# Designing a minibinder for ribosomal protein uL13

The target is uL13, a protein of the large ribosomal subunit. Its binding site spans helices and loops, mixing hydrophobic, polar and charged side chains.

Target sequence: MKTFSAKPHEVKREWFVIDAQDKVLGRVAAEVASRLRGKHKPEYTPHVDTGDYIIVINADKLRVTGAKFEDKKYFRHSGFPGGIYERTFREMQEQFPGRALEQAVKGMLPKGPLGYAMIKKLKVYAGAEHAHAAQQPKVLELK

Starting binder, 79 residues: GPEEDRRLIEAIVEIAEDLLAQASEENTEESYREAFEKVRRLAEELRARGASNEAMMYGIIYLDVLEVAAEDAYEREHQ

Computed backbone of the complex, before any changes:
């Protein structure tokens, strides 16, 4: 009879690659966070990192929707045009590709050492190439 | 200035993360949409107080996350 208690070094981890080009930040972050946590795995336990390694490419080409700030009533007393937030987001992505995604994913992970271990399995790249060919990552398609 | 802007960024991130965590405890469409509205109002208030474009971008990040979480919760509740 096998024991059910999985030890961290016994966890089998897979590698996935996600192409973030023209994908919405929150959708990519949700999928990444789910995979880093490993909640879909039968061996999942709250105190053990059972998640996978996730590579994100083209992270510089993520989008946010501008609709959240398109209600002109919000801007009558502030003077802000609706498109400035998308432009500011694009500028951040050009200077610091991956920062927005890492921030979004971190917000969806446990705080403390477990969450730090999970976020370390996220590998973010600007452009189409990554450094993990030897790991033979599986392509993960988003809807 | 840069120091005031850093403080605004830290405040919006801390508050938004707490709201996301609280909404995730209930994990319903309503909880995520309530958190979304609170983050949106915070972002508007900080912009009115002079928050930079960079500071506002952190608000956008959490609004996008909360909207997706609300959509996912809606789908679970209506399966």
């Amino acid at each position: 009879m096998k024991t059910f208690s999985a030890k961290p070094h016994e966890v089998k981890r897979e590698w996935f690659v996600i192409d973030a080009q023209d994908k919405v930040l929150g959708r990519v972050a949700a999928e990444v966070a789910s995979r880093l946590r490993g909640k879909h795995k039968p061996e999942y336990t709250p105190h053990v990192d059972t998640g996978d390694y996730i590579i994100v490419i083209n992270a510089d080409k993520l989008r946010v929707t501008g609709a959240k700030f398109e209600d002109k009533k919000y801007f009558r007393h502030s003077g802000f045009p609706g498109g400035i937030y998308e432009r500011t987001f694009r500028e951040m992505q050009e200077q610091f590709p991956g920062r927005a995604l890492e921030q979004a994913v971190k917000g969806m992970l446990p705080k403390g050492p477990l969450g730090y271990a999970m976020i370390k399995k996220l590998k973010v790249y600007a452009g189409a190439e990554h450094a993990h060919a030897a790991q033979q990552p599986k392509v993960l398609e988003l809807k | 200035g840069p120091e005031e802007d850093r403080r605004l960024i830290e405040a919006i991130v801390e508050i938004a993360e707490d709201l996301l965590a609280q909404a995730s405890e209930e994990n319903t469409e309503e909880s995520y949409r309530e958190a979304f509205e609170k983050v949106r109002r915070l972002a508007e208030e900080l912009r009115a107080r002079g928050a930079s474009n960079e500071a506002m971008m952190y608000g956008i990040i959490y609004l996008d996350v909360l909207e997706v979480a609300a959509e996912d919760a809606y789908e679970r509740e209506h399966q």

Every structure here is computed, and every verdict on binding comes from a predicted rating of the interface, not a measurement. Each candidate mutates the working design, the best binder so far. Contacts are described from the binder's side, so the residue being touched always belongs to the target.

## Candidate 1

Q: Binder Glu17, in helix 1, hydrogen-bonds to target Gln103. Asp64, in helix 3, bonds to Gly26's backbone and pairs with Lys68. What do E17N and D64Y do?

A: The candidate ranks lower. All those polar links disappear and the binder shifts, possibly to accommodate the bulky tyrosine.

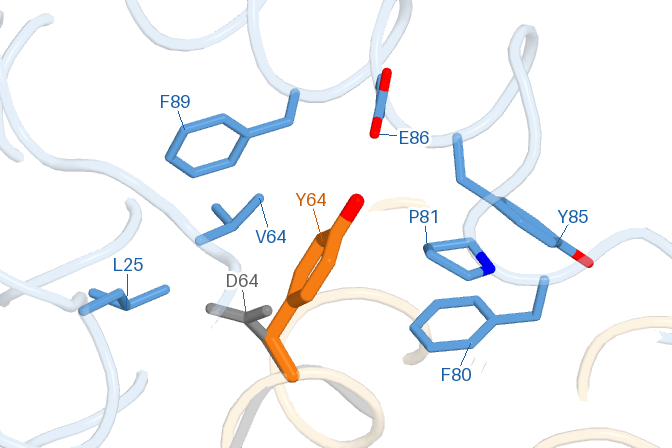
D64Y near target Leu25, Val64 and Tyr85, with the old binder laid onto the new pose (old side chain gray, new orange, target residues blue). Only one of the repeated predictions is pictured each time, with dashes for its possible hydrogen bonds; a bond that most other predictions lack is treated as absent in the text.

## Candidate 2

Q: Arg49, in helix 2, has no steady partner, while Glu67, in helix 3, rests against target Lys68. How do R49L and E67D fare?

A: They come out ahead in the prediction, and both join the working design. Leu49 stays off the target, but Asp67 adds a salt bridge to Lys68. The shorter acid may place its charge better, though neither mutation is tested alone.

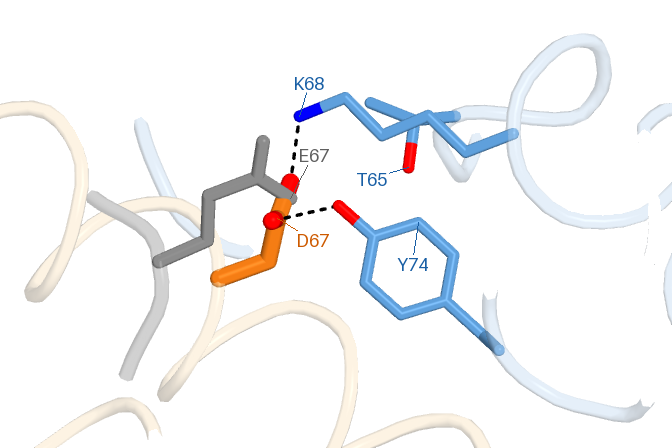
E67D beside target Thr65, Lys68 and Tyr74.

## Candidate 3

Q: Phe36, in helix 2, currently lacks a steady contact. Ile60, in helix 3, nestles among target Val64, Tyr85, Thr88 and Phe89. What follows from F36Y and I60E?

A: Predicted binding is far worse, and the binder cannot be placed reliably. Burying a charge in that largely hydrophobic patch is the likely cause.

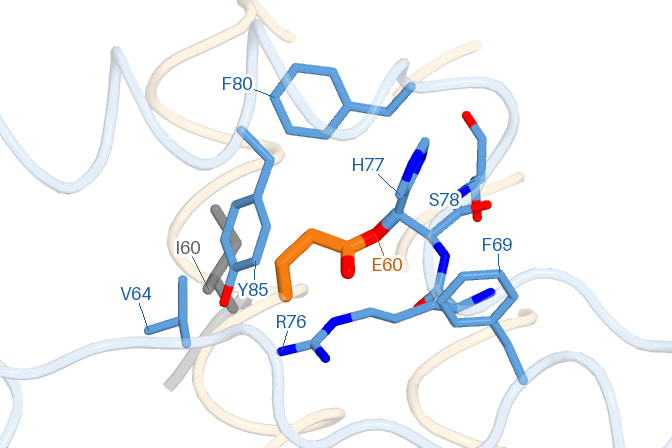
I60E with target Val64, Phe69 and Tyr85.

## Candidate 4

Q: Leu20, in helix 1, touches target Gly107, and Glu44, in helix 2, touches Ser78. Where do L20G and E44F rank?

A: Lower than the working design. Phe44 finds Phe75, but Gly20 loses contact and Glu17 gives up its bond to Gln103. Glycine may also loosen helix 1.

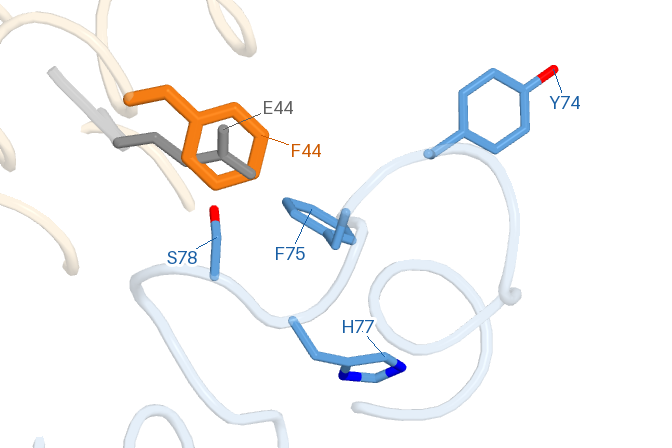
E44F near target Phe75 and Ser78.

## Candidate 5

Q: In helix 3, Glu54 touches target Met92 and pairs with Arg99, while Val68 lies against Gly26 and Arg27. What about E54Y with V68T?

A: This pair is inferior by the score. Tyr54 keeps Met92 and Thr68 keeps both neighbours, but the salt bridge goes and the binder shifts. The lost charge pair plausibly contributes.

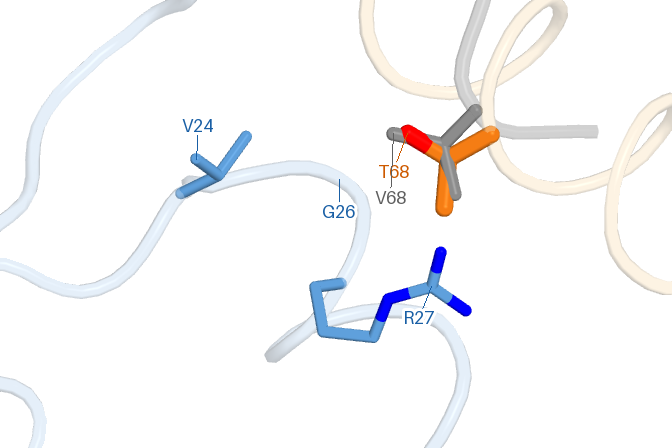
V68T beside target Val24, Gly26 and Arg27.

## Candidate 6

Q: Val68 touches target Gly26 and Arg27, and Asp72, a turn along, forms a salt bridge with that arginine. Do V68Y and D72Q help or hurt?

A: The candidate is predicted to bind worse. Tyr68 also reaches Ala30, but Gln72 has no steady partner. The added surface may not repay the missing salt bridge.

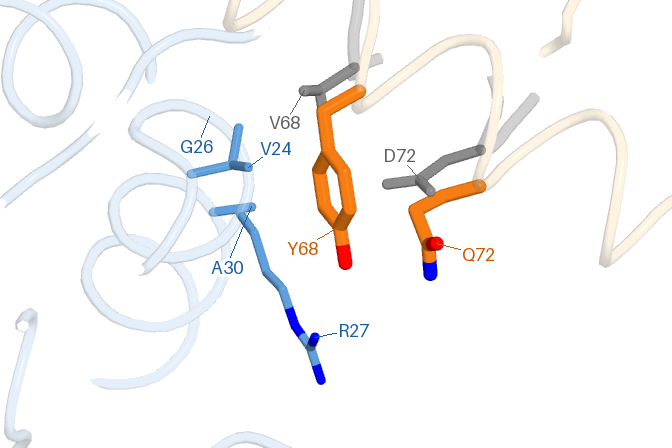
V68Y and D72Q with target Gly26, Arg27 and Ala30.

## Candidate 7

Q: With Glu44 against target Ser78, and Val68 against Gly26 and Arg27, what happens under E44R and V68E?

A: The design falls far behind in the prediction. It docks differently: Arg44 is disengaged, while Glu68 bonds to Gly26's backbone and pairs with target Lys68. The new acid may compete for sites that other binder acids occupied.

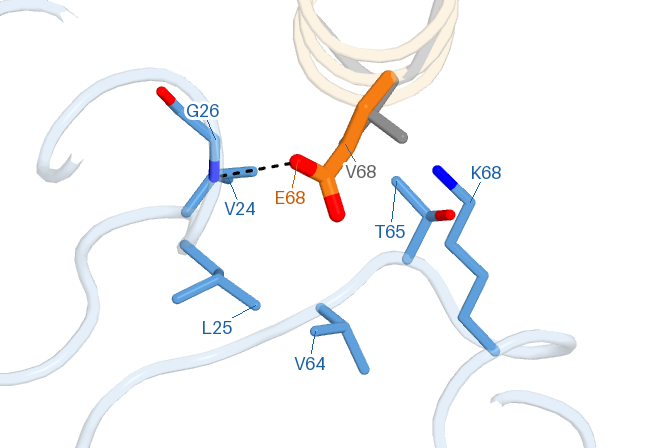
V68E near target Gly26, Thr65 and Lys68, with the old binder laid onto the new pose.

## Candidate 8

Q: In helix 3, Met56 makes no lasting contact, and Tyr62 hydrogen-bonds to target Gln103. How do M56D and Y62Q compare?

A: They rank far lower, and no trustworthy docking emerges. Glutamine may not replace tyrosine's ring and reach, and aspartate may weaken the helix.

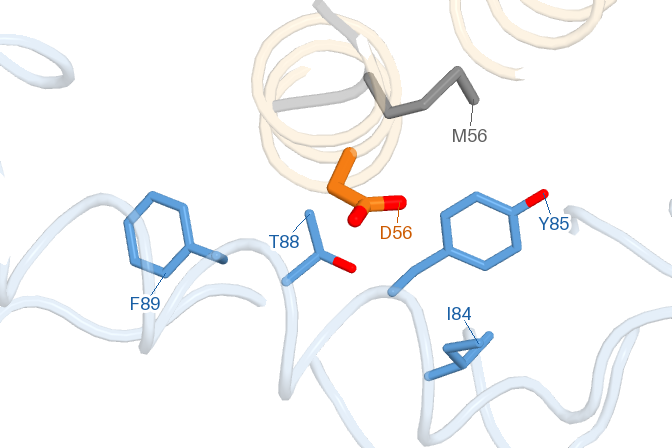
M56D near target Ile84, Tyr85 and Thr88, with the variant laid onto the earlier design's pose.

## Candidate 9

Q: Early in helix 3, Asn53 hydrogen-bonds to target Glu91, and Tyr58 leans on Met92 and Gln103. What comes of N53Q and Y58V?

A: Predicted binding is worse. Gln53 only grazes its neighbours, Val58 loses touch, and Tyr62 no longer sits snugly against Gln103. Valine is probably too short to stand in for the ring.

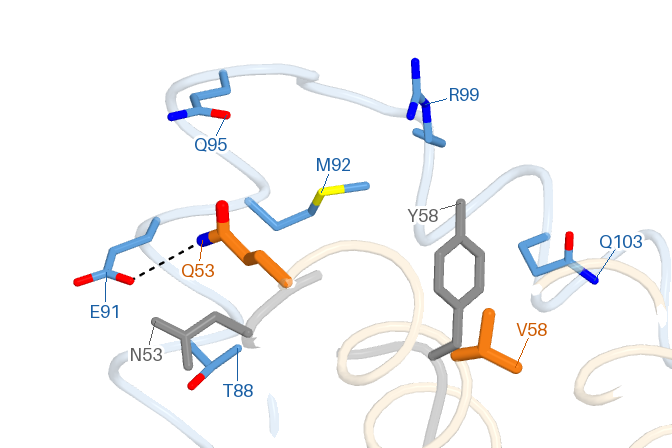
N53Q and Y58V with target Glu91, Met92 and Gln103.

## Candidate 10

Q: Arg40, in helix 2, touches target Tyr74 and Phe75, bonding to the former's backbone. The binder's own Tyr74, in helix 3, has no steady partner. What do R40F and Y74R bring?

A: The result is superior by the score and becomes the working design. Phe40 lies against target Tyr74 and Tyr85, while Arg74 stays free. Elsewhere, Asn53 gains Met92 and Glu54 gains Phe96. Aromatic packing is a plausible reason, though the two mutations' effects cannot be separated.

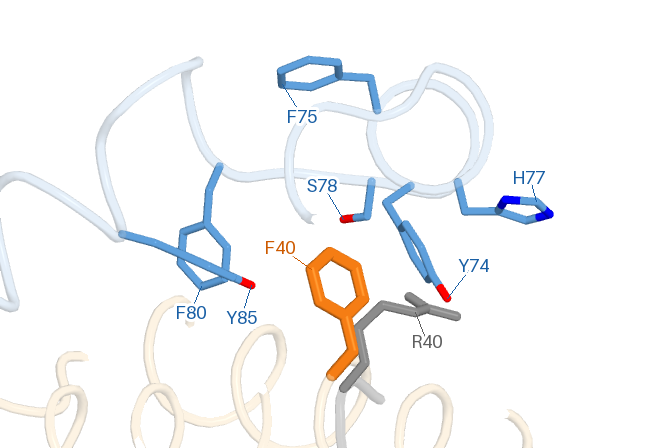
R40F among target Tyr74, Phe75 and Tyr85.

## Candidate 11

Q: Tyr58 touches target Gln103, and Asp64 now hydrogen-bonds to the backbones of Gly26 and Thr65. Where do Y58V and D64N land?

A: Far behind in the prediction. Val58 again loses contact, and Asn64 keeps the Gly26 bond but drops Thr65. A carboxylate may bridge these backbone groups better than an amide, though Y58V could share the blame.

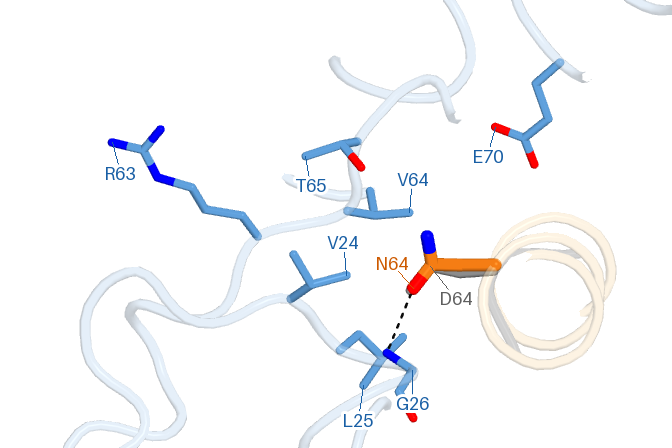
D64N beside target Gly26, Val64 and Thr65.

## Candidate 12

Q: Glu17 now rests on target Gly107, and Tyr62 still bonds to Gln103. What is the effect of E17D and Y62F?

A: The candidate is far inferior by the score. Both new residues merely brush those partners. Phenylalanine lacks the hydroxyl for that hydrogen bond, and aspartate's shorter reach may add to the loss.

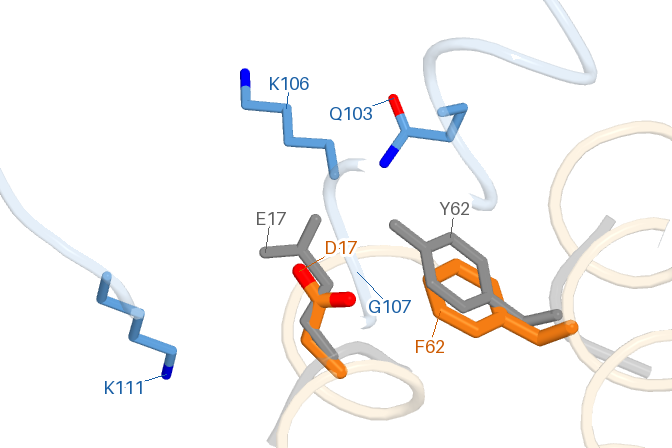
E17D and Y62F with target Gln103 and Gly107.

## Candidate 13

Q: Phe40 contacts target Tyr74 and Tyr85, and Glu44 now hydrogen-bonds to Ser78. How does F40I with E44H perform?

A: It ranks lower. Ile40 scarcely reaches target Tyr74, and His44 touches Ser78 and Phe80 without the hydrogen bond. A flat ring at position 40 may suit this aromatic patch better than a branched chain.

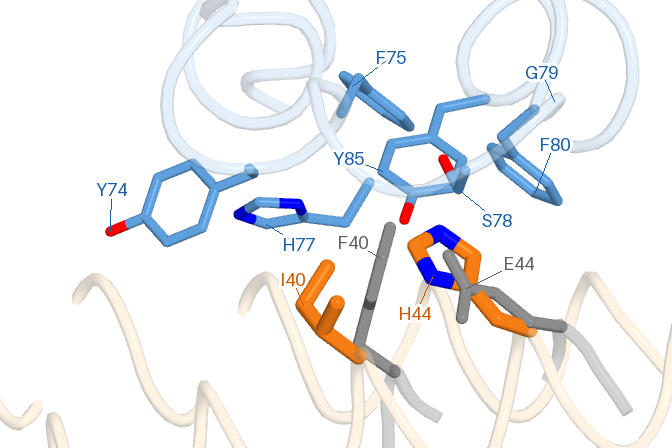
F40I and E44H near target Tyr74, Ser78, Phe80 and Tyr85.

## Candidate 14

Q: Asn53 meets target Thr88 and Met92, and Met57, a turn along, also touches Met92. What happens with N53F and M57V?

A: The design is predicted to bind far worse. Phe53 moves to Ile84, and Val57 touches Thr88, Phe89 and Met92. Losses elsewhere may explain the drop: Glu54 parts from Phe96 and Arg99, and Phe40 from Tyr85.

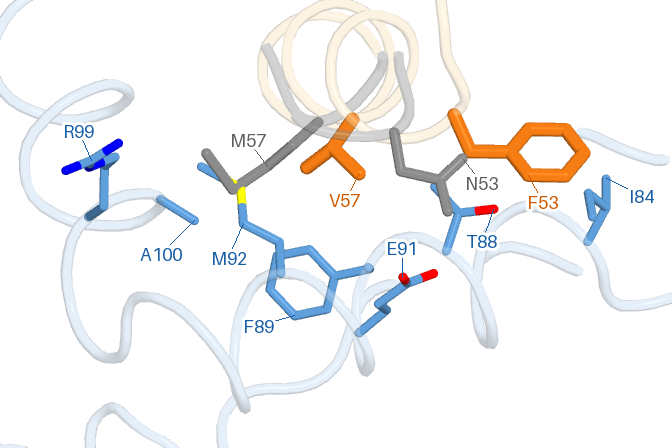
N53F and M57V with target Ile84, Thr88, Phe89 and Met92.

## Candidate 15

Q: Tyr62 bonds to target Gln103, and Asp64 to the backbones of Gly26 and Thr65. How do Y62F and D64L fare?

A: They rank far lower, with the binder's placement left uncertain. Neither new side chain can form hydrogen bonds, so two polar anchors are probably lost together.

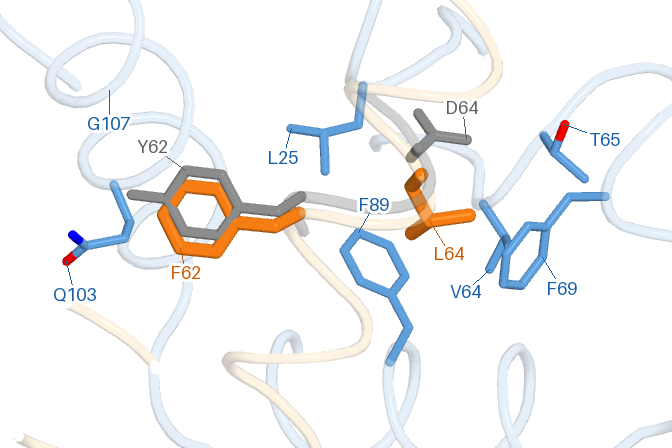
Y62F and D64L with target Val64, Thr65 and Gln103.

## Candidate 16

Q: Glu17 touches target Gly107, while Asn53 touches Thr88 and Met92. What do E17D and N53V yield?

A: The pair comes out far behind in the prediction. Asp17 gains a salt bridge to Lys111 and Val53 meets Glu91, but Glu54 loses Phe96 and Ile60 loses Phe89. These contacts do not clearly explain so large a drop.

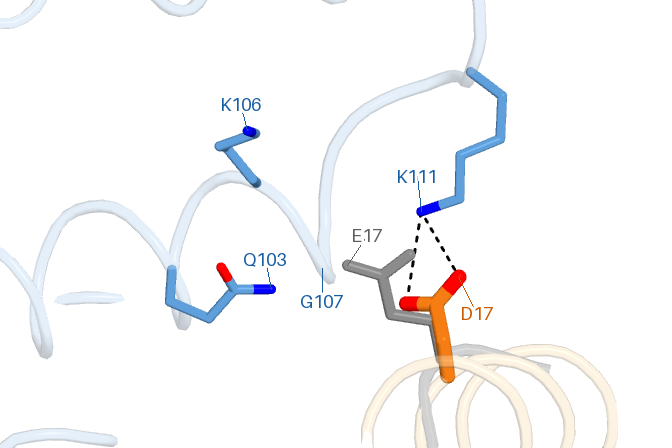
E17D near target Gly107 and Lys111.

## The best design

The best design carries R49L, E67D, R40F and Y74R. It ranks far higher than the start, and its interface is predicted with confidence.

Final sequence: GPEEDRRLIEAIVEIAEDLLAQASEENTEESYREAFEKVFRLAEELRALGASNEAMMYGIIYLDVLDVAAEDAREREHQ

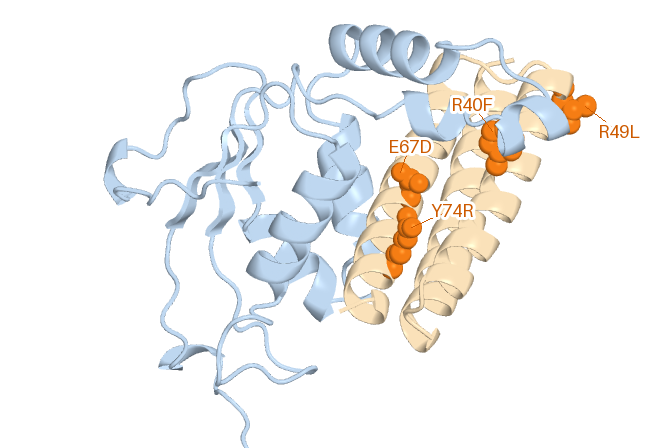
The final complex, with the target pale blue, the binder pale orange and side chains that differ from the start as orange spheres.

## What uL13 wants from a binder

Because mutations come in pairs, preferences at single positions are inferences. The predictions favor a hydrophobic face on helix 3, where Met57, Ile60, Ile61, Leu63 and Val65 cover target residues including Leu25, Tyr85, Phe89, Met92 and Met108. From helix 2, they favor an aromatic ring at position 40 against target Tyr74 and Tyr85.

The favored polar anchors are Asp64, for the backbones of target Gly26 and Thr65, and tyrosines at 58 and 62, for Gln103. Acids at binder positions 54, 67 and 72 complement target Arg99, Lys68 and Arg27, respectively. Glu17, Glu44, Asn53 and Val68 are worth keeping, since every candidate replacing one ranks lower.

The predictions argue against putting charge at 60 or 68, removing the hydroxyl at 62 or the carboxylate at 64, and trading salt bridges for extra bulk.